# Fitting a minibinder to a MerR family regulator

The binder covers a mostly helical surface of a bacterial MerR family transcriptional regulator, where a nonpolar patch lies among charged side chains. The binder has 65 residues and meets this surface with its second and third helices.

Target sequence: MRVSELAQRTGVSAHRLRHYEASGLIQALRSSSGYRDFADRTVREVVFIAMSRDLGFSLKDIAETLPRYRAGTLTIDQMVESMRSRIAEVDQQIAGQRALRRKLVSHIAWLERRRRASEQQPARGKPATPWNTARRSQR

Starting binder: MTEEEAEALERETNRKARKAKTEKQVRLAFYFGMFLYFMGGASEEMKERLLKLFRKALREFRARQ

Folding the sequences together gives this model.
Amino acid sequence: MRVSELAQRTGVSAHRLRHYEASGLIQALRSSSGYRDFADRTVREVVFIAMSRDLGFSLKDIAETLPRYRAGTLTIDQMVESMRSRIAEVDQQIAGQRALRRKLVSHIAWLERRRRASEQQPARGKPATPWNTARRSQR
Amino acid sequence: MTEEEAEALERETNRKARKAKTEKQVRLAFYFGMFLYFMGGASEEMKERLLKLFRKALREFRARQ
Repeated sequence: MRVSELAQRTGVSAHRLRHYEASGLIQALRSSSGYRDFADRTVREVVFIAMSRDLGFSLKDIAETLPRYRAGTLTIDQMVESMRSRIAEVDQQIAGQRALRRKLVSHIAWLERRRRASEQQPARGKPATPWNTARRSQR
Repeated sequence: MTEEEAEALERETNRKARKAKTEKQVRLAFYFGMFLYFMGGASEEMKERLLKLFRKALREFRARQ
């Protein structure tokens, strides 16, 4: 099939399919007229690649597992272990986002205290310059 | 894979796709179903049916944008 049909059947853009071919993940033959011609089995390979990308696997990870998927030797235990490892990475990302959220909350609390202090003690003149410009120099 | 299992998967997959807020959510719902079909020994008729549902779901999602 041509790249346009493969794109329609898999929901993967022609640009991305050409990238998969260039990376060696899928293979096309040249037709007698010079167009890329993909075998019908390429549909299931593209689905495997696209799903794995949407789950956050790298192209390097996919390149390591794809030969076993083609050969039918990719076991359920191997897939479960890969998904457990991916879950651990996702859990680490969640923890990082929660830490960021805590920092934002703390920063808001600091700014609110500073605003209240400014409203209760109007500027007394020159003891310290209260304003900062992006913390000036990255303190 | 049985026809009952395939129809249940397709029903759940369509339900998720109709609720999707992004095209990625539509893709992920159908890619997981297609992967299970390819790994689980689904018939060629089951695979073609799911691919047809996927194309329809993508068209419908894009149309409601």

None of these binders has been made or assayed; all structures and binding effects are predictions.

Target residues are always labelled as such; all others belong to the binder. Each candidate applies swaps to the working design, the best so far, beginning with the starting binder.

## Candidate 1

Problem: What does Glu10→Leu/Phe32→Val/Leu51→Arg do?

Solution: The predicted effect is strongly negative. Beforehand, Leu51 rests against target Arg9, Phe32 grazes target Met51, and Glu10 has no lasting contact. The variant cannot be placed reliably on the target, so its contacts offer no explanation.

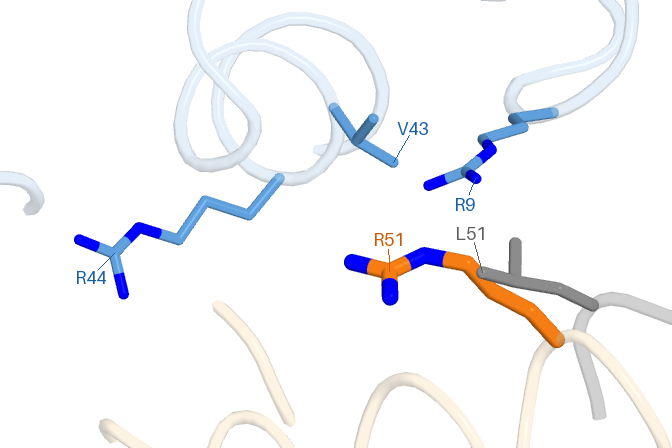
Leu51→Arg with target Arg9, Val43 and Arg44; close-ups show old side chains in gray, new ones in orange and target residues in blue. Only one of the repeated predictions is pictured each time, with dashes for its possible hydrogen bonds; the text goes by what most predictions agree on, which may be fewer bonds.

## Candidate 2

Problem: How does Lys24→Ile/Tyr31→Met/Phe54→Tyr fare?

Solution: It has a large negative predicted effect, with no dependable binding position. Originally, Tyr31 hydrogen-bonds to the backbone of target Thr10 and covers target Val47, Ala50 and Met51. Methionine lacks its ring and hydroxyl, but Lys24 (against target Asp54) and Phe54 (against target Thr10 and Gly11) change too.

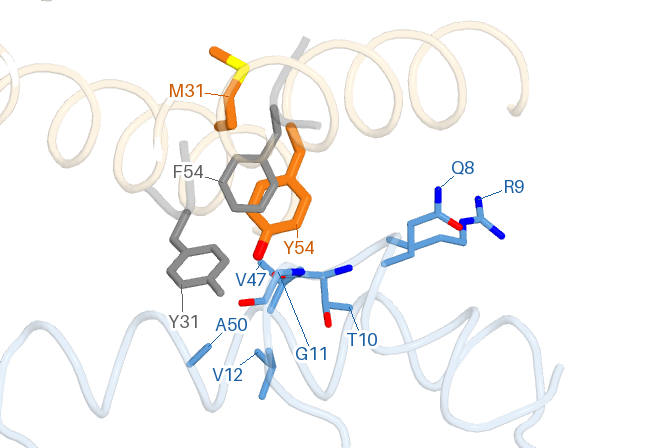
Tyr31→Met/Phe54→Tyr overlaid on the earlier pose, with target Thr10, Gly11 and Val47.

## Candidate 3

Problem: What follows from Met34→Arg/Arg55→Ala/Leu58→Gln?

Solution: The prediction is sharply negative, and the placement uncertain. Met34 normally lies on target Val47 and Arg55 on target Gln8, while Leu58 has no steady partner. Putting a charge beside nonpolar valine may be costly.

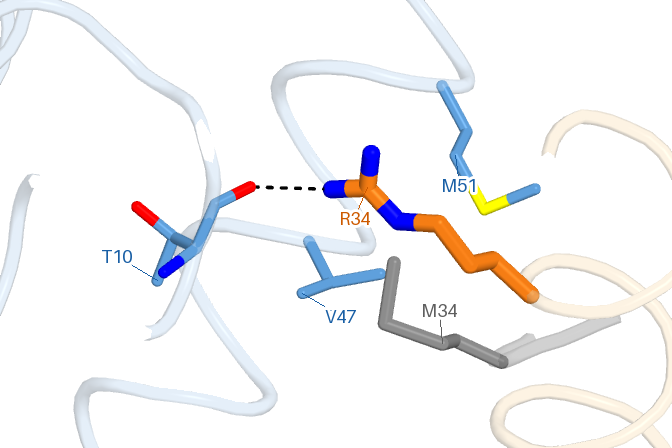
Met34→Arg near target Thr10, Val47 and Met51.

## Candidate 4

Problem: How does Glu10→Leu/Ala17→Met/Leu51→Arg compare?

Solution: The predicted effect is strongly positive, and this becomes the working design. Arg51 still lies against target Arg9 and adds a hydrogen bond to its backbone, despite their like charges. Positions 10 and 17, in helix 1, make no steady target contact before or after. Tyr31 gains target Val12 but loses its hydrogen bond.

Candidate 1 shares two of these swaps, so the difference lies in keeping Phe32, adding Met17, or both.

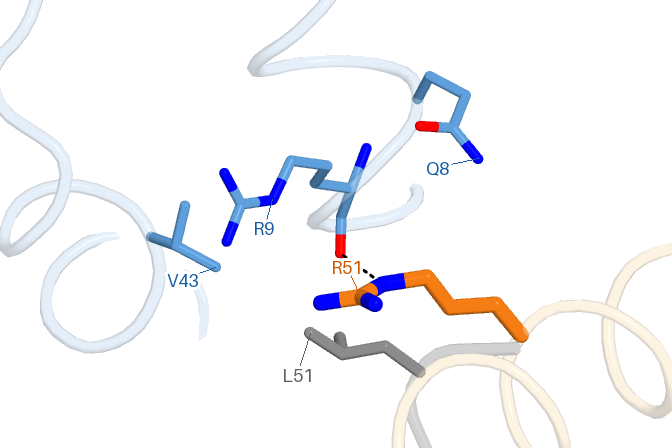
Leu51→Arg beside target Gln8, Arg9 and Val43.

## Candidate 5

Problem: What happens with Phe30→Ile/Phe38→Asn/Arg51→Phe?

Solution: A strongly negative effect is predicted, without a reliable pose. Small, polar asparagine probably cannot replace Phe38 against target Val43 and Arg44, and a phenylalanine side chain at 51 cannot hydrogen-bond to target Arg9. The original Phe30 only brushes target Thr10 and Gly11.

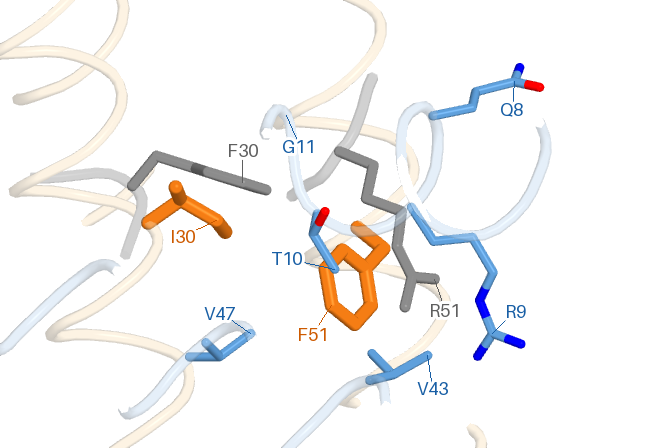
Arg51→Phe/Phe30→Ile with target Arg9, Thr10 and Gly11.

## Candidate 6

Problem: What is the effect of Lys24→Glu/Phe30→His/Tyr31→Leu?

Solution: It is predicted to be heavily negative. Glu24 loses lysine's contact with target Asp54, possibly through charge repulsion. Leu31 meets target Val47, Ala50 and Met51 but lacks tyrosine's reach to target Val12 and Asp54. Position 30 remains marginal.

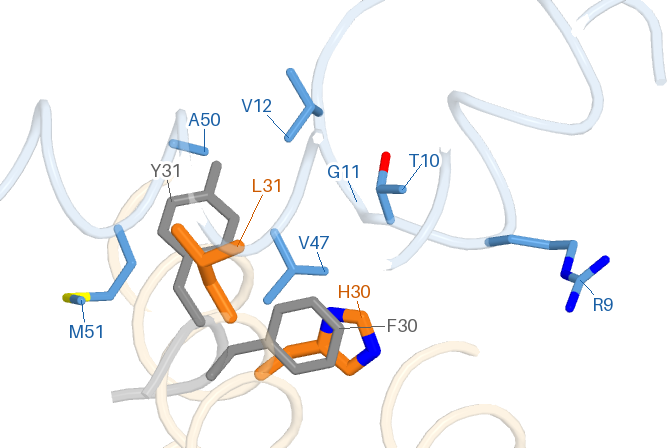
Tyr31→Leu/Phe30→His near target Thr10, Val12, Ala50 and Met51.

## Candidate 7

Problem: Does Tyr31→Leu/Phe38→Lys/Arg51→Val help or hurt?

Solution: The computed effect is strongly negative, and no clear pose emerges. Helix 2 gives up the rings lying against target Met51 and Arg44, while lysine brings a like charge toward the latter. Losing Arg51's bond to target Arg9 may also matter.

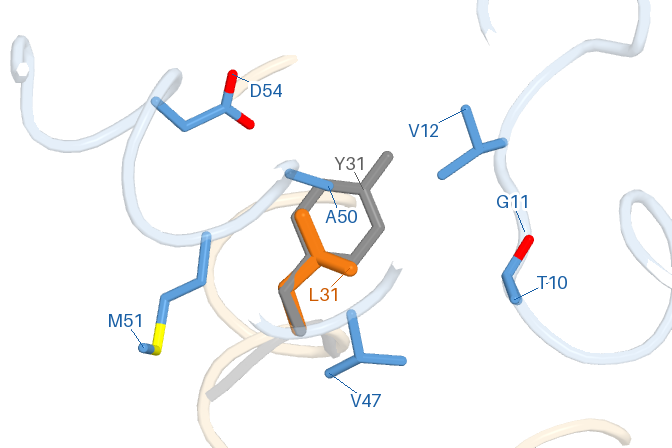
Tyr31→Leu overlaid on the earlier pose, with target Val12, Ala50 and Met51.

## Candidate 8

Problem: What comes of Glu3→Lys/Glu12→Ala/Met39→Phe?

Solution: The predicted effect is large and negative. Met39 only skims target Met79, whereas Phe39 presses against target Ile76 and Met79. Neither helix 1 position engages the target steadily, before or after. The added contact does not explain the decline.

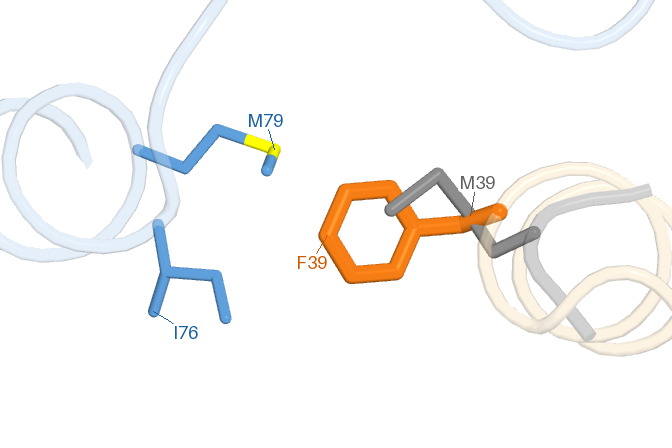
Met39→Phe beside target Ile76 and Met79.

## Candidate 9

Problem: How does Arg27→Glu/Glu44→Gln/Arg51→Lys perform?

Solution: The prediction is strongly negative, with the placement unresolved. Glu27 might ease repulsion between Arg27 and target Arg16, but neutral Gln44 cannot keep Glu44's salt bridge to target Arg9. That could leave the positive charge at 51 poorly balanced.

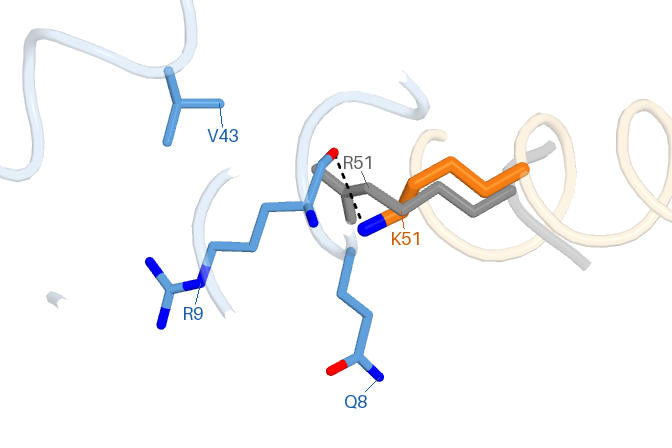
Arg51→Lys with target Gln8, Arg9 and Val43.

## Candidate 10

Problem: What about Phe32→Tyr/Phe35→Tyr/Phe38→Arg?

Solution: These swaps have a large negative predicted effect and yield no trustworthy pose. In the working design, Phe32 touches target Met51, Phe35 sits among target Phe48, Met51, Tyr69 and Met79, and Phe38 meets target Val43 and Arg44. Added hydroxyls and a positive charge plausibly suit this largely oily surface poorly.

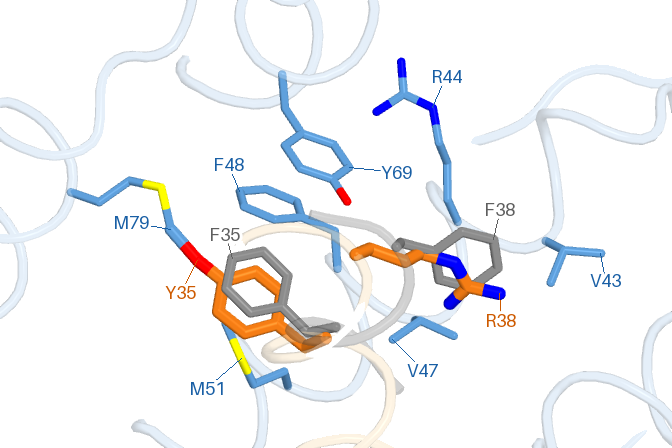
Phe35→Tyr/Phe38→Arg near target Arg44, Phe48, Met51 and Tyr69.

## Candidate 11

Problem: What does Leu28→Ala/Phe35→Val/Arg51→Glu do?

Solution: The predicted effect is positive, and all three swaps enter the working design. Glu51 forms a salt bridge with target Arg9, replacing a like-charge pairing. Val35 keeps target Phe48 and Met51 and trades target Tyr69 and Met79 for target Val47. Ala28 gives up target Leu55, while Tyr31 regains its bond to target Thr10. Charge pairing may drive the gain, but no swap is tested alone.

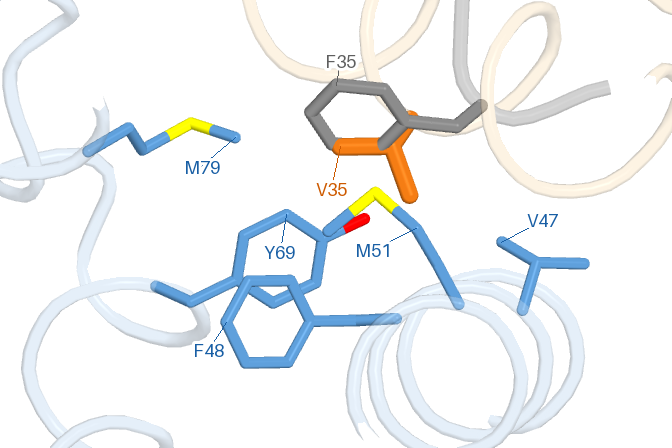
Phe35→Val among target Val47, Phe48, Met51, Tyr69 and Met79.

## Candidate 12

Problem: How does Phe38→Gln/Glu51→Ile/Phe54→Tyr fare?

Solution: The modelled effect is strongly negative. Phe38's packing against target Arg44 and Val47 gives way to glancing contact, Ile51 loses the salt bridge, and Tyr54 no longer holds target Thr10 and Gly11. Any of these losses could contribute.

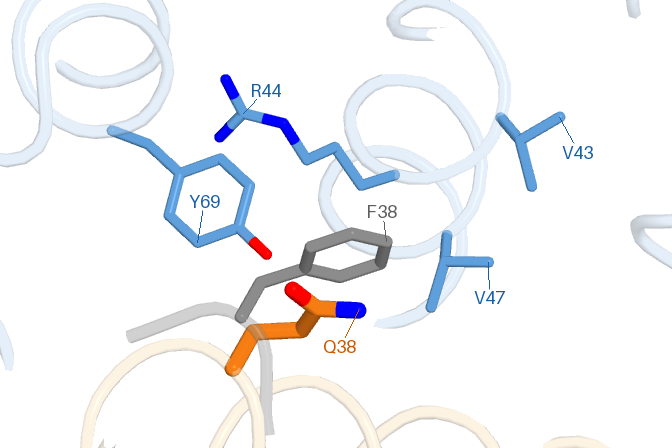
Phe38→Gln with target Arg44, Val47 and Tyr69.

## Candidate 13

Problem: What follows from Lys24→Leu/Tyr31→Ile/Phe32→Val?

Solution: A steeply negative effect is predicted, and the pose is uncertain. Lys24 only grazes target Asp54, but both replaced rings rest on target Met51. Smaller, beta-branched residues may cover it less well, and isoleucine cannot supply tyrosine's hydrogen bond.

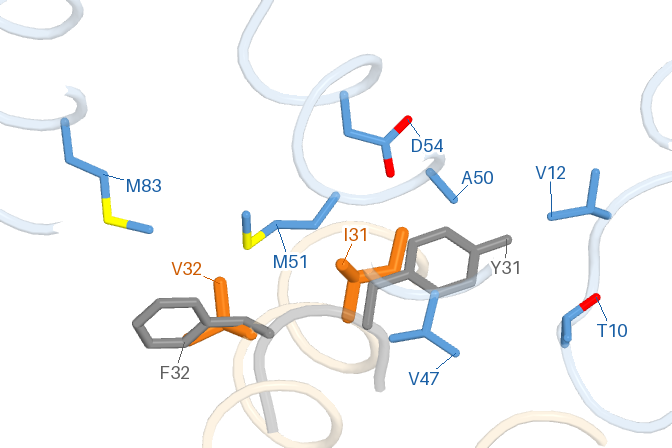
Tyr31→Ile/Phe32→Val near target Thr10, Val47 and Met51.

## Candidate 14

Problem: What happens with Tyr31→Leu/Met34→Val/Phe38→Glu?

Solution: The predicted effect is strongly negative. Glu38 gains a salt bridge to target Arg44 but leaves target Val47, which position 34 still touches. Leu31 loses target Val12 and the bond to target Thr10. The new charge pair apparently cannot offset the other changes.

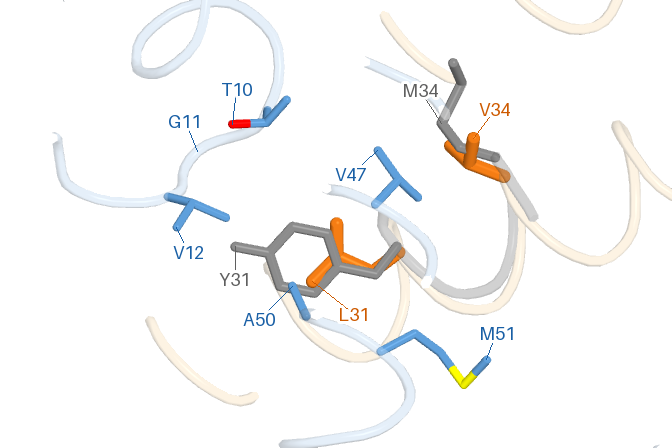
Tyr31→Leu/Met34→Val with target Thr10, Val12, Val47 and Met51.

## Candidate 15

Problem: How does Ala28→His/Tyr31→Val/Phe38→Trp compare?

Solution: The predicted effect is about neutral, so the working design stays. Val31 loses target Thr10 and Val12, and Trp38 keeps target Arg44 but not target Val47. His28, however, reaches beyond alanine to target Met51, Asp54 and Leu55, hydrogen-bonding to the aspartate, and Arg27 gains a salt bridge there. These gains may compensate for the losses.

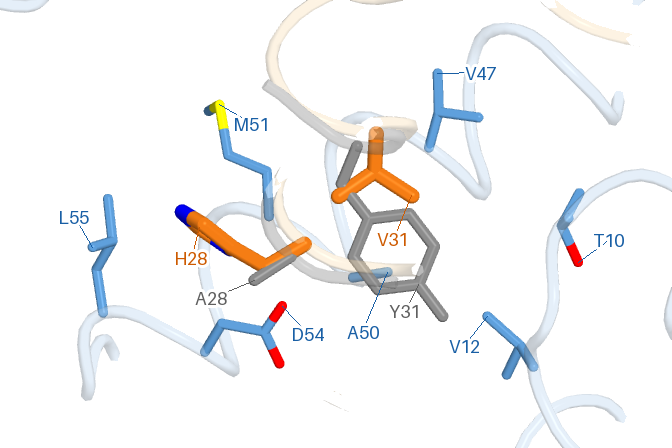
Tyr31→Val/Ala28→His beside target Met51, Asp54 and Leu55.

## Candidate 16

Problem: Does Phe30→Tyr/Val35→Met/Phe38→Tyr help or hurt?

Solution: The prediction is heavily negative. Tyr30 exchanges packing against target Thr10 for a hydrogen bond to the backbone of target Arg9. Met35 reaches target Met79 but leaves target Phe48. Positions 31, 35 and 38 all lose target Val47, a possible cause of the decline.

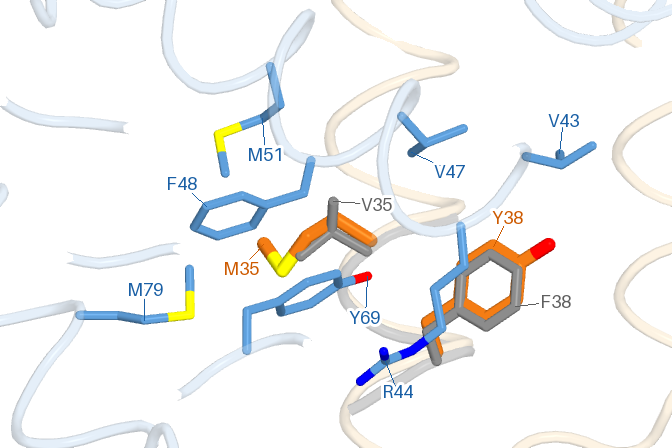
Val35→Met/Phe38→Tyr near target Arg44, Val47, Phe48 and Met79.

## Candidate 17

Problem: What comes of Phe38→Leu/Met39→Gln/Phe54→Tyr?

Solution: The computed effect is large and negative, and the binder shifts. Gln39 and Tyr54, at positions that previously only pack, hydrogen-bond to the backbones of target Leu74 and Thr10, respectively. Leu38 moves to target Tyr69, and Tyr31 loses target Thr10 and Val12. The new bonds seem not to repay the rearrangement.

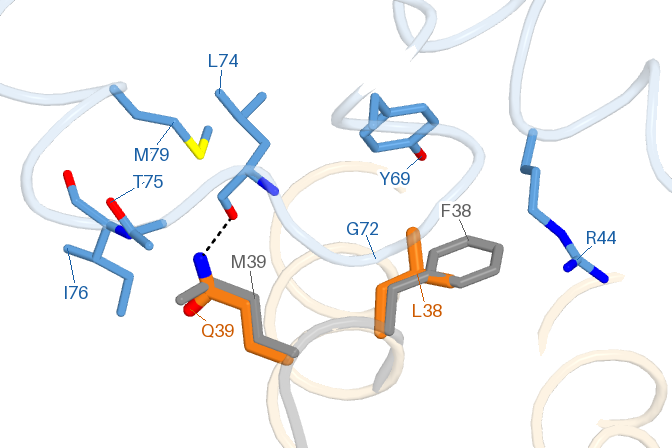
Met39→Gln/Phe38→Leu with the old binder overlaid on the new pose, near target Tyr69, Leu74 and Ile76.

## Candidate 18

Problem: What is the effect of Val35→Phe/Tyr37→Phe/Phe38→Leu?

Solution: It is predicted to be strongly negative. Leu38 keeps phenylalanine's partners, and position 37 has none either way. Phe35 trades target Val47 for target Tyr69, while Tyr31 loses target Val47 and its hydrogen bond. Earlier working designs accommodate Phe35, so the trouble may lie with Leu38 or the combination.

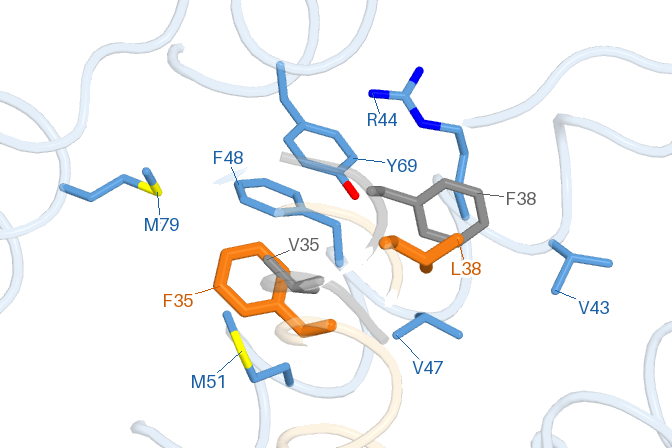
Val35→Phe/Phe38→Leu among target Arg44, Val47, Phe48 and Tyr69.

## What this target wants

Candidate 11 is the best overall, with a large positive predicted effect relative to the start. It carries Glu10→Leu/Ala17→Met/Leu28→Ala/Phe35→Val/Leu51→Glu.

Final binder: MTEEEAEALLRETNRKMRKAKTEKQVRAAFYFGMVLYFMGGASEEMKERLEKLFRKALREFRARQ

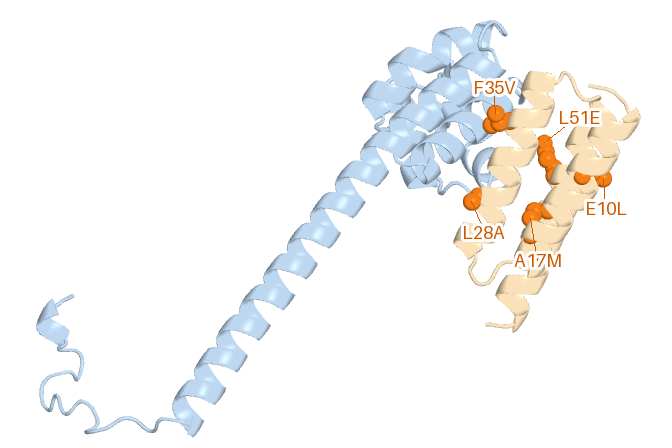
The final complex, with the target pale blue, the binder pale orange and side chains that differ from the start as orange spheres.

The predictions favor a nonpolar face on helix 2. Tyr31, Phe32, Met34 and Val35 together cover target Val47, Phe48, Ala50 and Met51, with Tyr31 also bonding to the backbone of target Thr10. A large hydrophobic ring at 38 lies against target Arg44, and flexible Met39 reaches target Tyr69, Leu74 and Met79. On helix 3, they favor Phe54 against target Thr10 and Gly11, and a polar partner for target Arg9 at 51, glutamate in the best design.

They argue against small or charged residues at 38, extra hydroxyls on the interface phenylalanines, and shrinking Tyr31 or Phe32 without compensating contacts. Because the swaps come in groups, each of these preferences remains an inference.